# Nanobody substitutions against an MxaD family protein

Target, an MxaD family protein from Alphaproteobacteria: MAQVSRSVALRAAPEAVWSVIGGFQALPGWHPAVESSYREDIDGVEHRRLGLKGGGEIVERSLGGDAHSYGYAIVSGPLPVADYVSTLTVAPAGSGSVVVWTSAFTPAAEGAEAVIAGVYEAGLAALAARF

Starting nanobody, numbered sequentially rather than by an antibody scheme: DVQLVESGGGLVQPGGSLRLSCAASGFTFSLSVMGWFRQAPGKEREFIGAIALALGLTFYAVSVKGRFTISRDNSKNTLYLQMNSLRPEDTAVYYCAAVVLDYSRNKFKEYWGQGTLVTVSS

All structures and outcomes here are computed predictions, untested by experiment.

## F108S

Binder F108, in CDR3, rests against target P78, L79, P80 and A108. What happens with a small, polar serine?

Prediction: The candidate scores below the starting design, which remains the parent sequence. No reliable binding arrangement emerges, possibly because serine cannot cover this nonpolar patch.

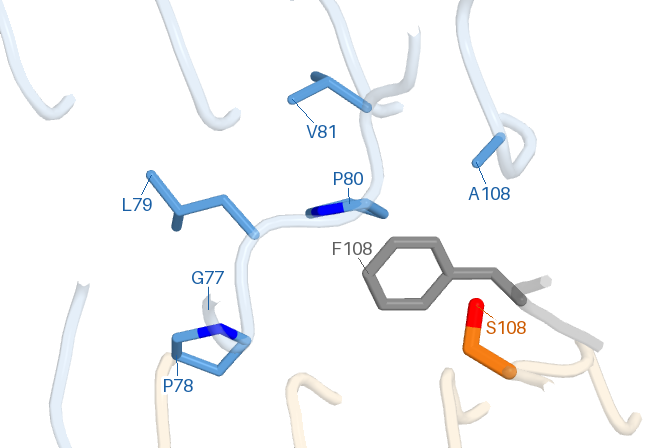
F108S overlaid on the parent's pose near target P78, L79 and P80, with the old side chain gray, the new one orange and target residues blue. These views use one predicted model apiece and draw its polar contacts as dashes; the text goes by what most predictions agree on, which may be fewer bonds.

## E110Q

Binder E110, in CDR3, touches target A109 and hydrogen-bonds to the backbone of target E110, close to that residue's negative charge. How does neutral glutamine fare?

Prediction: It is a far better predicted binder, and E110Q joins the parent sequence. Glutamine keeps those contacts and also packs against target E110, probably because the charge repulsion is gone.

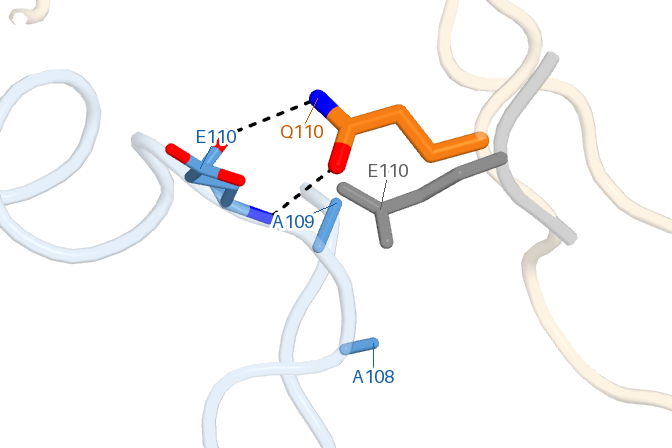
E110Q beside target A108, A109 and E110.

## F108Y

Binder F108 lies against target P78, L79, P80 and A108. What does adding a hydroxyl do?

Prediction: The candidate comes out far behind. Tyrosine hydrogen-bonds to the backbone of target G77 and L79 but loses the packing on P78. The longer side chain may fit this loop poorly despite its new bonds.

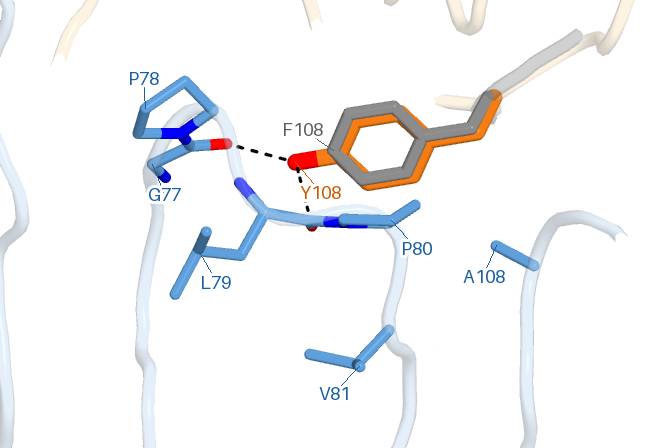
F108Y beside target G77, P78, L79 and P80.

## Q110D

Binder Q110 touches target A109 and E110, bonding to the latter's backbone. How does a shorter, acidic aspartate compare?

Prediction: It scores far below the parent sequence and cannot be placed reliably on the target. Aspartate likely restores the repulsion and may not reach the backbone.

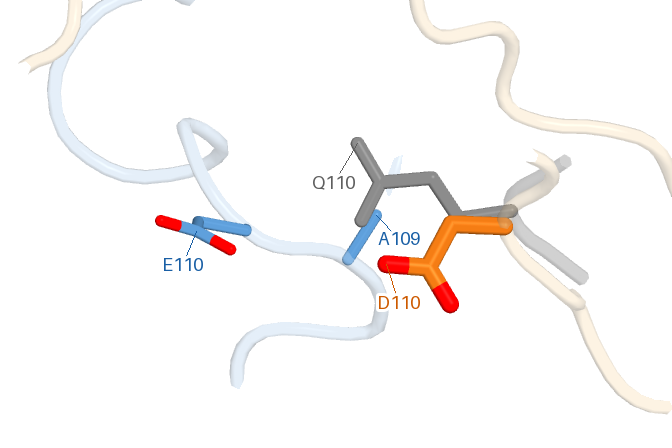
Q110D beside target A109 and E110.

## G56E + F108H

Binder G56, in CDR2, has no lasting target contact, while F108 covers target P78, L79, P80 and A108. What do glutamate and histidine do together?

Prediction: The pair comes out far ahead, and both substitutions are carried forward. E56 lies against target K53 and G54, where the lysine's positive charge may suit it. H108 hydrogen-bonds to the backbone of target G77 and L79 while packing against L79, P80 and A108.

Elsewhere, binder L101 meets target G77, binder N106 bonds to the backbone of target V75, and binder A54 leaves target P78. This candidate alone cannot divide the credit between the substitutions.

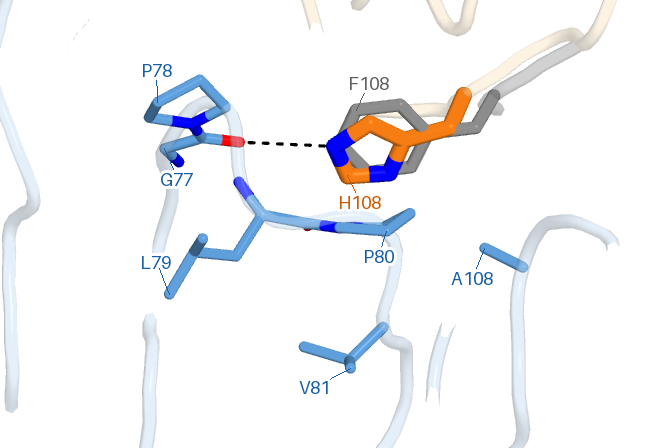
F108H beside target G77, L79, P80 and A108.

## L53I

Binder L53, in CDR2, only grazes target G54. Does switching to its isomer matter?

Prediction: The candidate scores above the parent sequence and replaces it. Isoleucine makes the same faint contact, so the interface does not explain the gain.

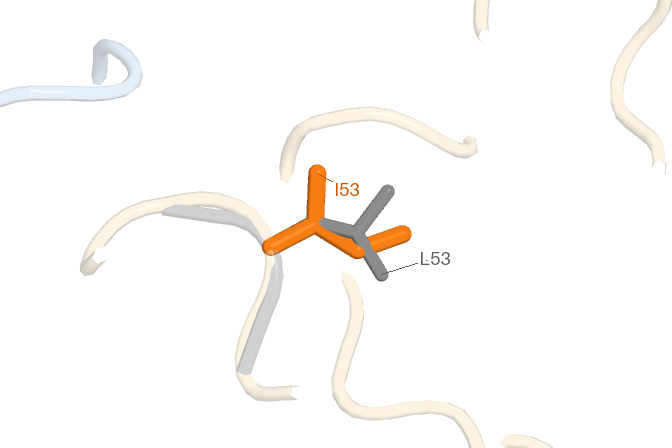
L53I, with no target residue close enough to be drawn.

## A54G + L57F + F59L + L101N

In CDR2, A54 touches target L52 and shares a backbone hydrogen bond with target G54. Binder L57 meets target A33, V119 and A122, and binder F59 meets target V115 and G118. In CDR3, L101 touches target G77. What follows from changing all four?

Prediction: This is a far poorer predicted binder, with no dependable placement. Reshaping the nonpolar side chains along the target helix may spoil the fit, but no single substitution can be blamed.

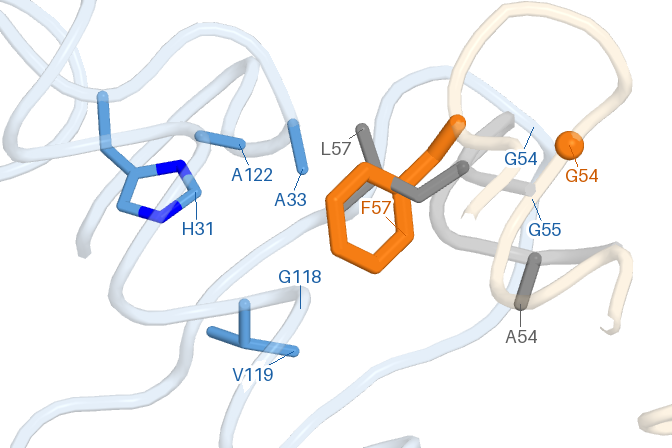
L57F and A54G near target A33, G54, V119 and A122.

## E56G + H108F

Binder E56 touches target K53 and G54, while H108 bonds to target G77 and L79 and packs beside them. How do the starting residues perform with I53 in place?

Prediction: They come out far behind. G56 merely brushes target G54, and F108 packs against target P78 but cannot form histidine's hydrogen bonds. Binder L101 and N106 lose their contacts too, suggesting that the E56 and H108 pair helps seat CDR3.

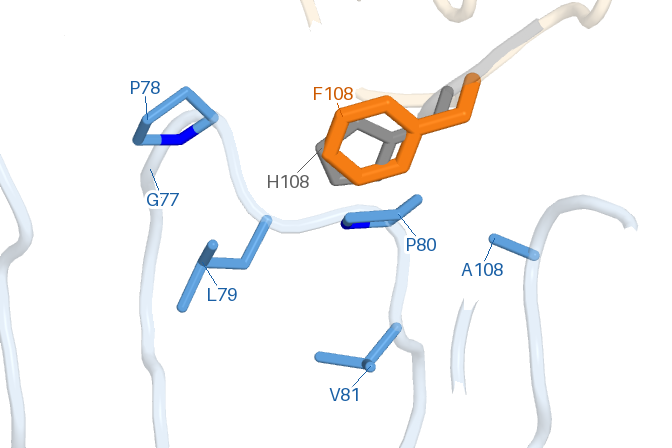
H108F beside target G77, P78, L79 and P80.

## A52D + A54F + L55M + N106P

In CDR2, A52 has no consistent contact, A54 meets target L52 and G54, and L55 nestles among target A33, L52, L79 and V119. In CDR3, N106 bonds to the backbone of target V75. How does this combination fare?

Prediction: It scores far below the parent sequence. D52 grazes target L79 and V115, F54 keeps its backbone bond but packs against target G55, G56 and P78, M55 loses target L79, and P106 loses its hold.

Some contacts appear elsewhere, but binder V99 leaves target P80, and binder L101 and H108 leave target G77. A charge near nonpolar residues or a proline-stiffened CDR3 could contribute, though neither is isolated.

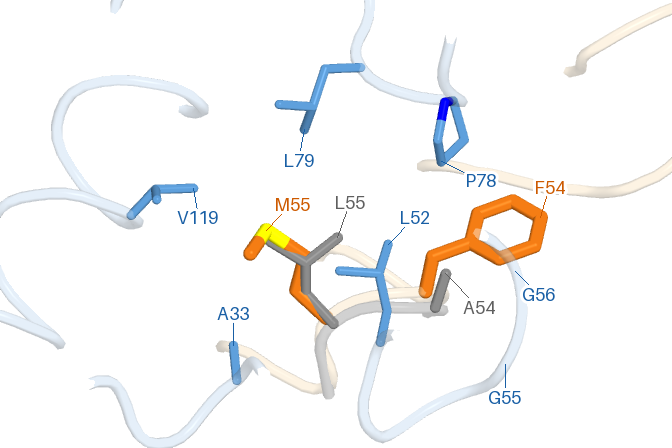
L55M and A54F near target A33, L52, P78 and V119.

## H108N

Binder H108 bonds to the backbone of target G77 and L79 and lies against L79, P80 and A108. What happens with asparagine, which is polar but has no ring?

Prediction: The candidate is a far poorer predicted binder. The hydrogen bonds survive, but the packing disappears, as do the contacts of binder L55 with target L79 and binder L101 with target G77. This site appears to need a ring's surface.

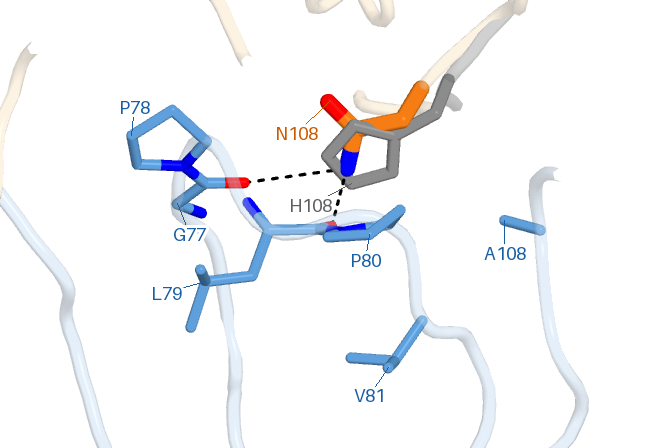
H108N beside target G77, L79, P80 and A108.

## Q110L

Binder Q110 rests on target A109 and E110 and bonds to the backbone there. How does nonpolar leucine compare?

Prediction: It comes out far behind, without a reliable bound arrangement. Leucine's side chain cannot hydrogen-bond, so being uncharged is apparently not enough.

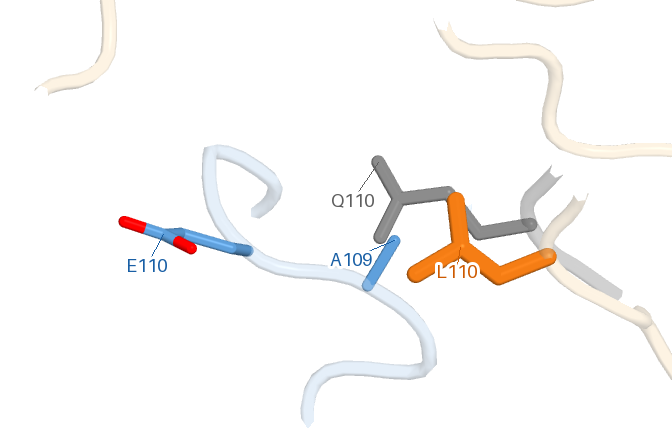
Q110L beside target A109 and E110.

## N106D

Binder N106 hydrogen-bonds to the backbone of target V75, in a strand. What does similarly shaped aspartate do?

Prediction: It scores far below the parent sequence, and D106 holds no lasting contact. Asparagine probably donates a hydrogen bond to a backbone carbonyl, which charged aspartate cannot do.

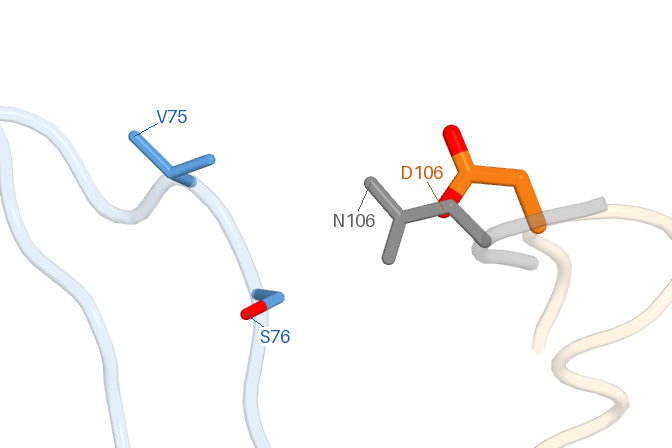
N106D beside target V75 and S76.

## E56G

Binder E56 lies against target K53 and G54. What happens when it alone returns to glycine?

Prediction: The candidate comes out far behind, and those contacts vanish. Glutamate therefore matters in its own right, perhaps through attraction to the lysine or because glycine loosens CDR2.

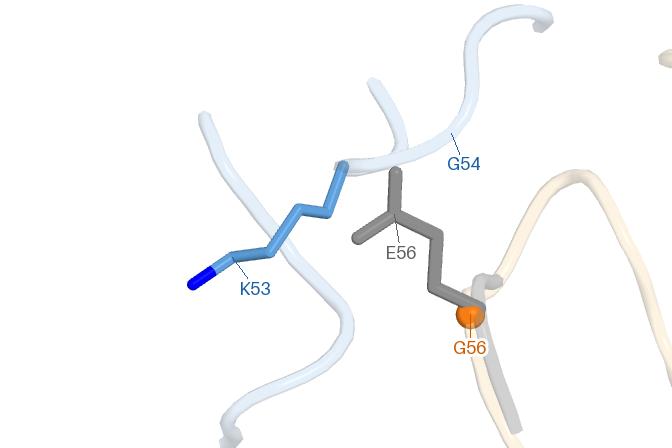
E56G beside target K53 and G54.

## L31Q

Binder L31, in CDR1, skims target G55, G56 and P78. How does a polar residue fare here?

Prediction: The candidate is a poorer predicted binder. Glutamine skims the same residues, leaving the decline unexplained by contacts.

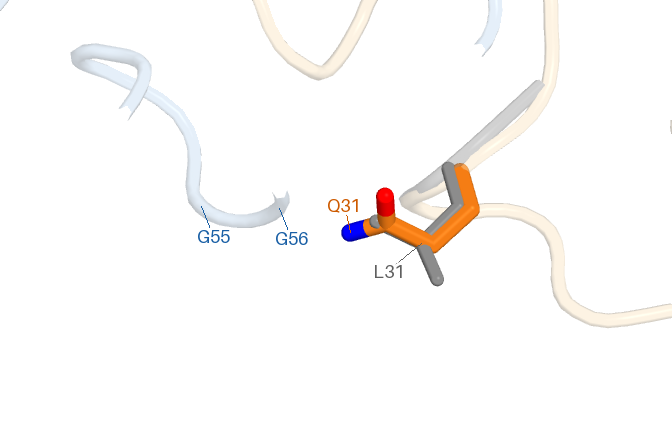
L31Q beside target G55 and G56.

## N106M

Binder N106 bonds to the backbone of target V75. What does a longer, nonpolar methionine do?

Prediction: It scores far below the parent sequence. M106 makes no stable contact, binder L101 leaves target G77, and binder H108 stops packing against target L79. The lost hydrogen bond may help position the surrounding loop.

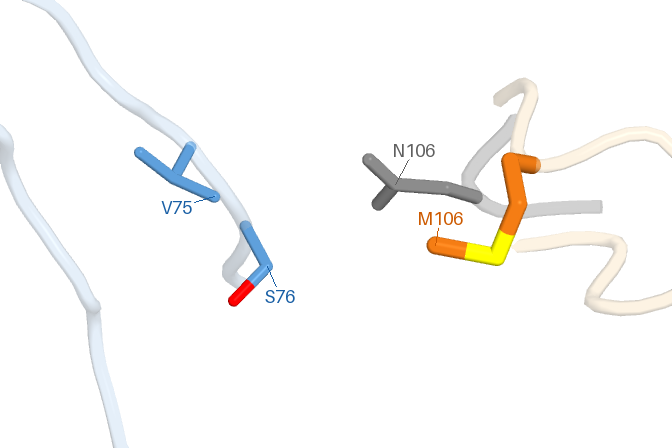
N106M beside target V75 and S76.

## L55N + L57W + F59L + H108Y

Binder L55, L57 and F59 together cover target A33, L52, L79 and the helix face from V115 to A122. Binder H108 engages the target loop around L79. What is the effect of replacing them together?

Prediction: This is a far poorer predicted binder, and its placement is uncertain. Tyrosine at 108 was unfavorable earlier, but the altered polarity and size in CDR2 could also contribute.

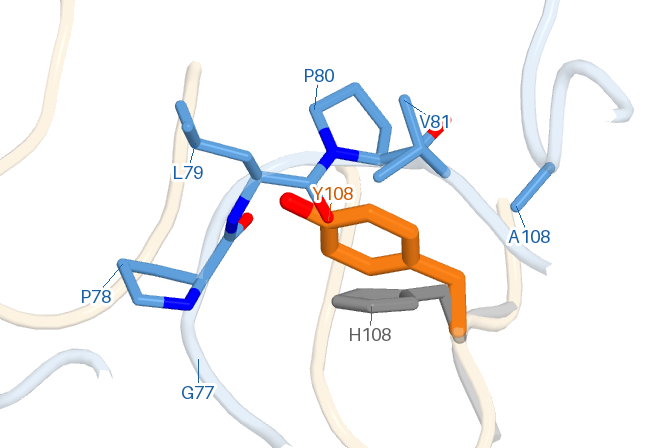
H108Y overlaid on the parent's pose near target G77, L79 and P80.

## L57M

Binder L57 sits against target A33, V119 and A122. How does unbranched methionine compare?

Prediction: It comes out far behind while touching the same residues. The contacts do not explain this, although leucine's less flexible, branched shape may fit more snugly.

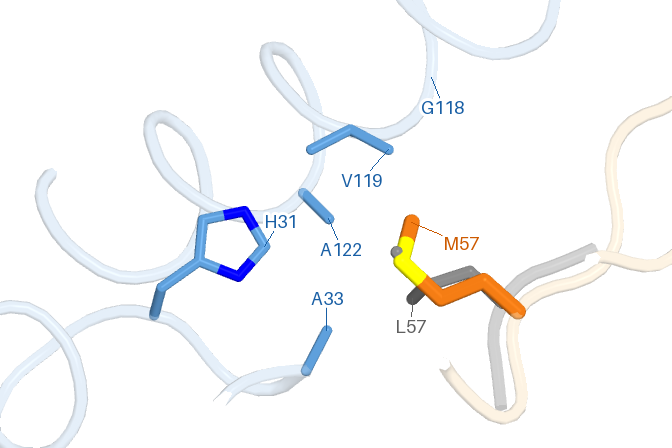
L57M beside target A33, V119 and A122.

## V33I + M34V + I53G + L101Y

In CDR1, V33 lightly touches target P78, P80 and V115, and M34 has no regular contact. Binder I53 grazes target G54, and binder L101 rests on target G77. What do these substitutions do together?

Prediction: The candidate scores above the parent sequence, and all four are kept. I33 packs against target P80 and V115. Y101 bonds to the backbone of target G77 and covers G77 and P78. Contacts at binder positions 34 and 53 are unchanged.

Binder L31 and F37 gain packing on target G55 and G111, respectively, and binder Y103 bonds to the backbone of target E57. Binder L55 loses target L52, and binder V99 loses target P80. The added contacts plausibly outweigh the losses, but no substitution can be credited individually.

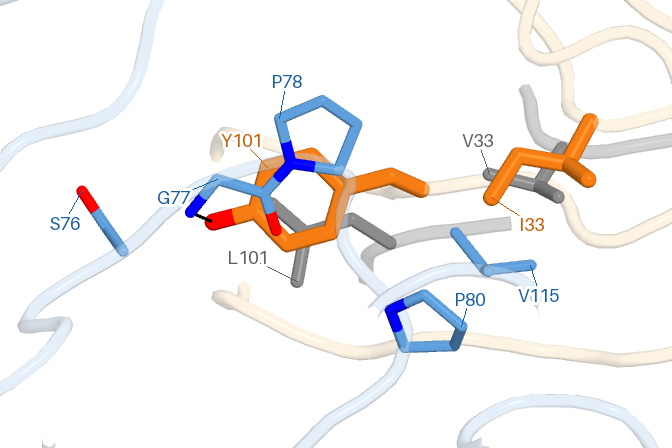
V33I and L101Y near target G77, P78, P80 and V115.

## The resulting design

The best design carries V33I + M34V + L53G + G56E + L101Y + F108H + E110Q and is a far better predicted binder than the start.

Its sequence: DVQLVESGGGLVQPGGSLRLSCAASGFTFSLSIVGWFRQAPGKEREFIGAIAGALELTFYAVSVKGRFTISRDNSKNTLYLQMNSLRPEDTAVYYCAAVVYDYSRNKHKQYWGQGTLVTVSS

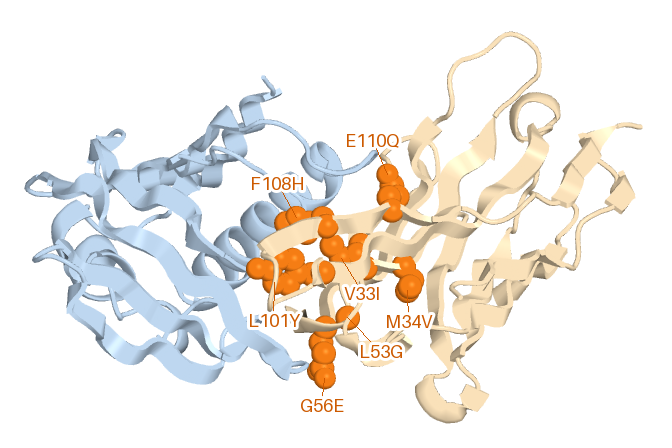
The whole final complex, with the target pale blue, the binder pale orange and side chains that differ from the start as orange spheres.

## What this target wants from a binder

Along target V75 to P80, the predictions favor CDR3 side chains that bond to exposed backbone and fit closely: asparagine at 106 and the compact histidine ring at 108. Avoid aspartate or methionine at 106, and serine, asparagine or tyrosine at 108. Binder Y101 and I33 also contact this stretch, though they are supported only as part of a group.

Near target E110, which forms a salt bridge with framework R45, the predictions favor a neutral hydrogen-bonding glutamine at binder position 110 over either acidic residue or leucine.

In CDR2, they favor glutamate over glycine at 56, beside target K53, and leucine over methionine at 57. Binder L55 and F59 complete the nonpolar surface against the target helix. They were changed only in combinations, all of which scored far lower, so keeping them is the cautious choice.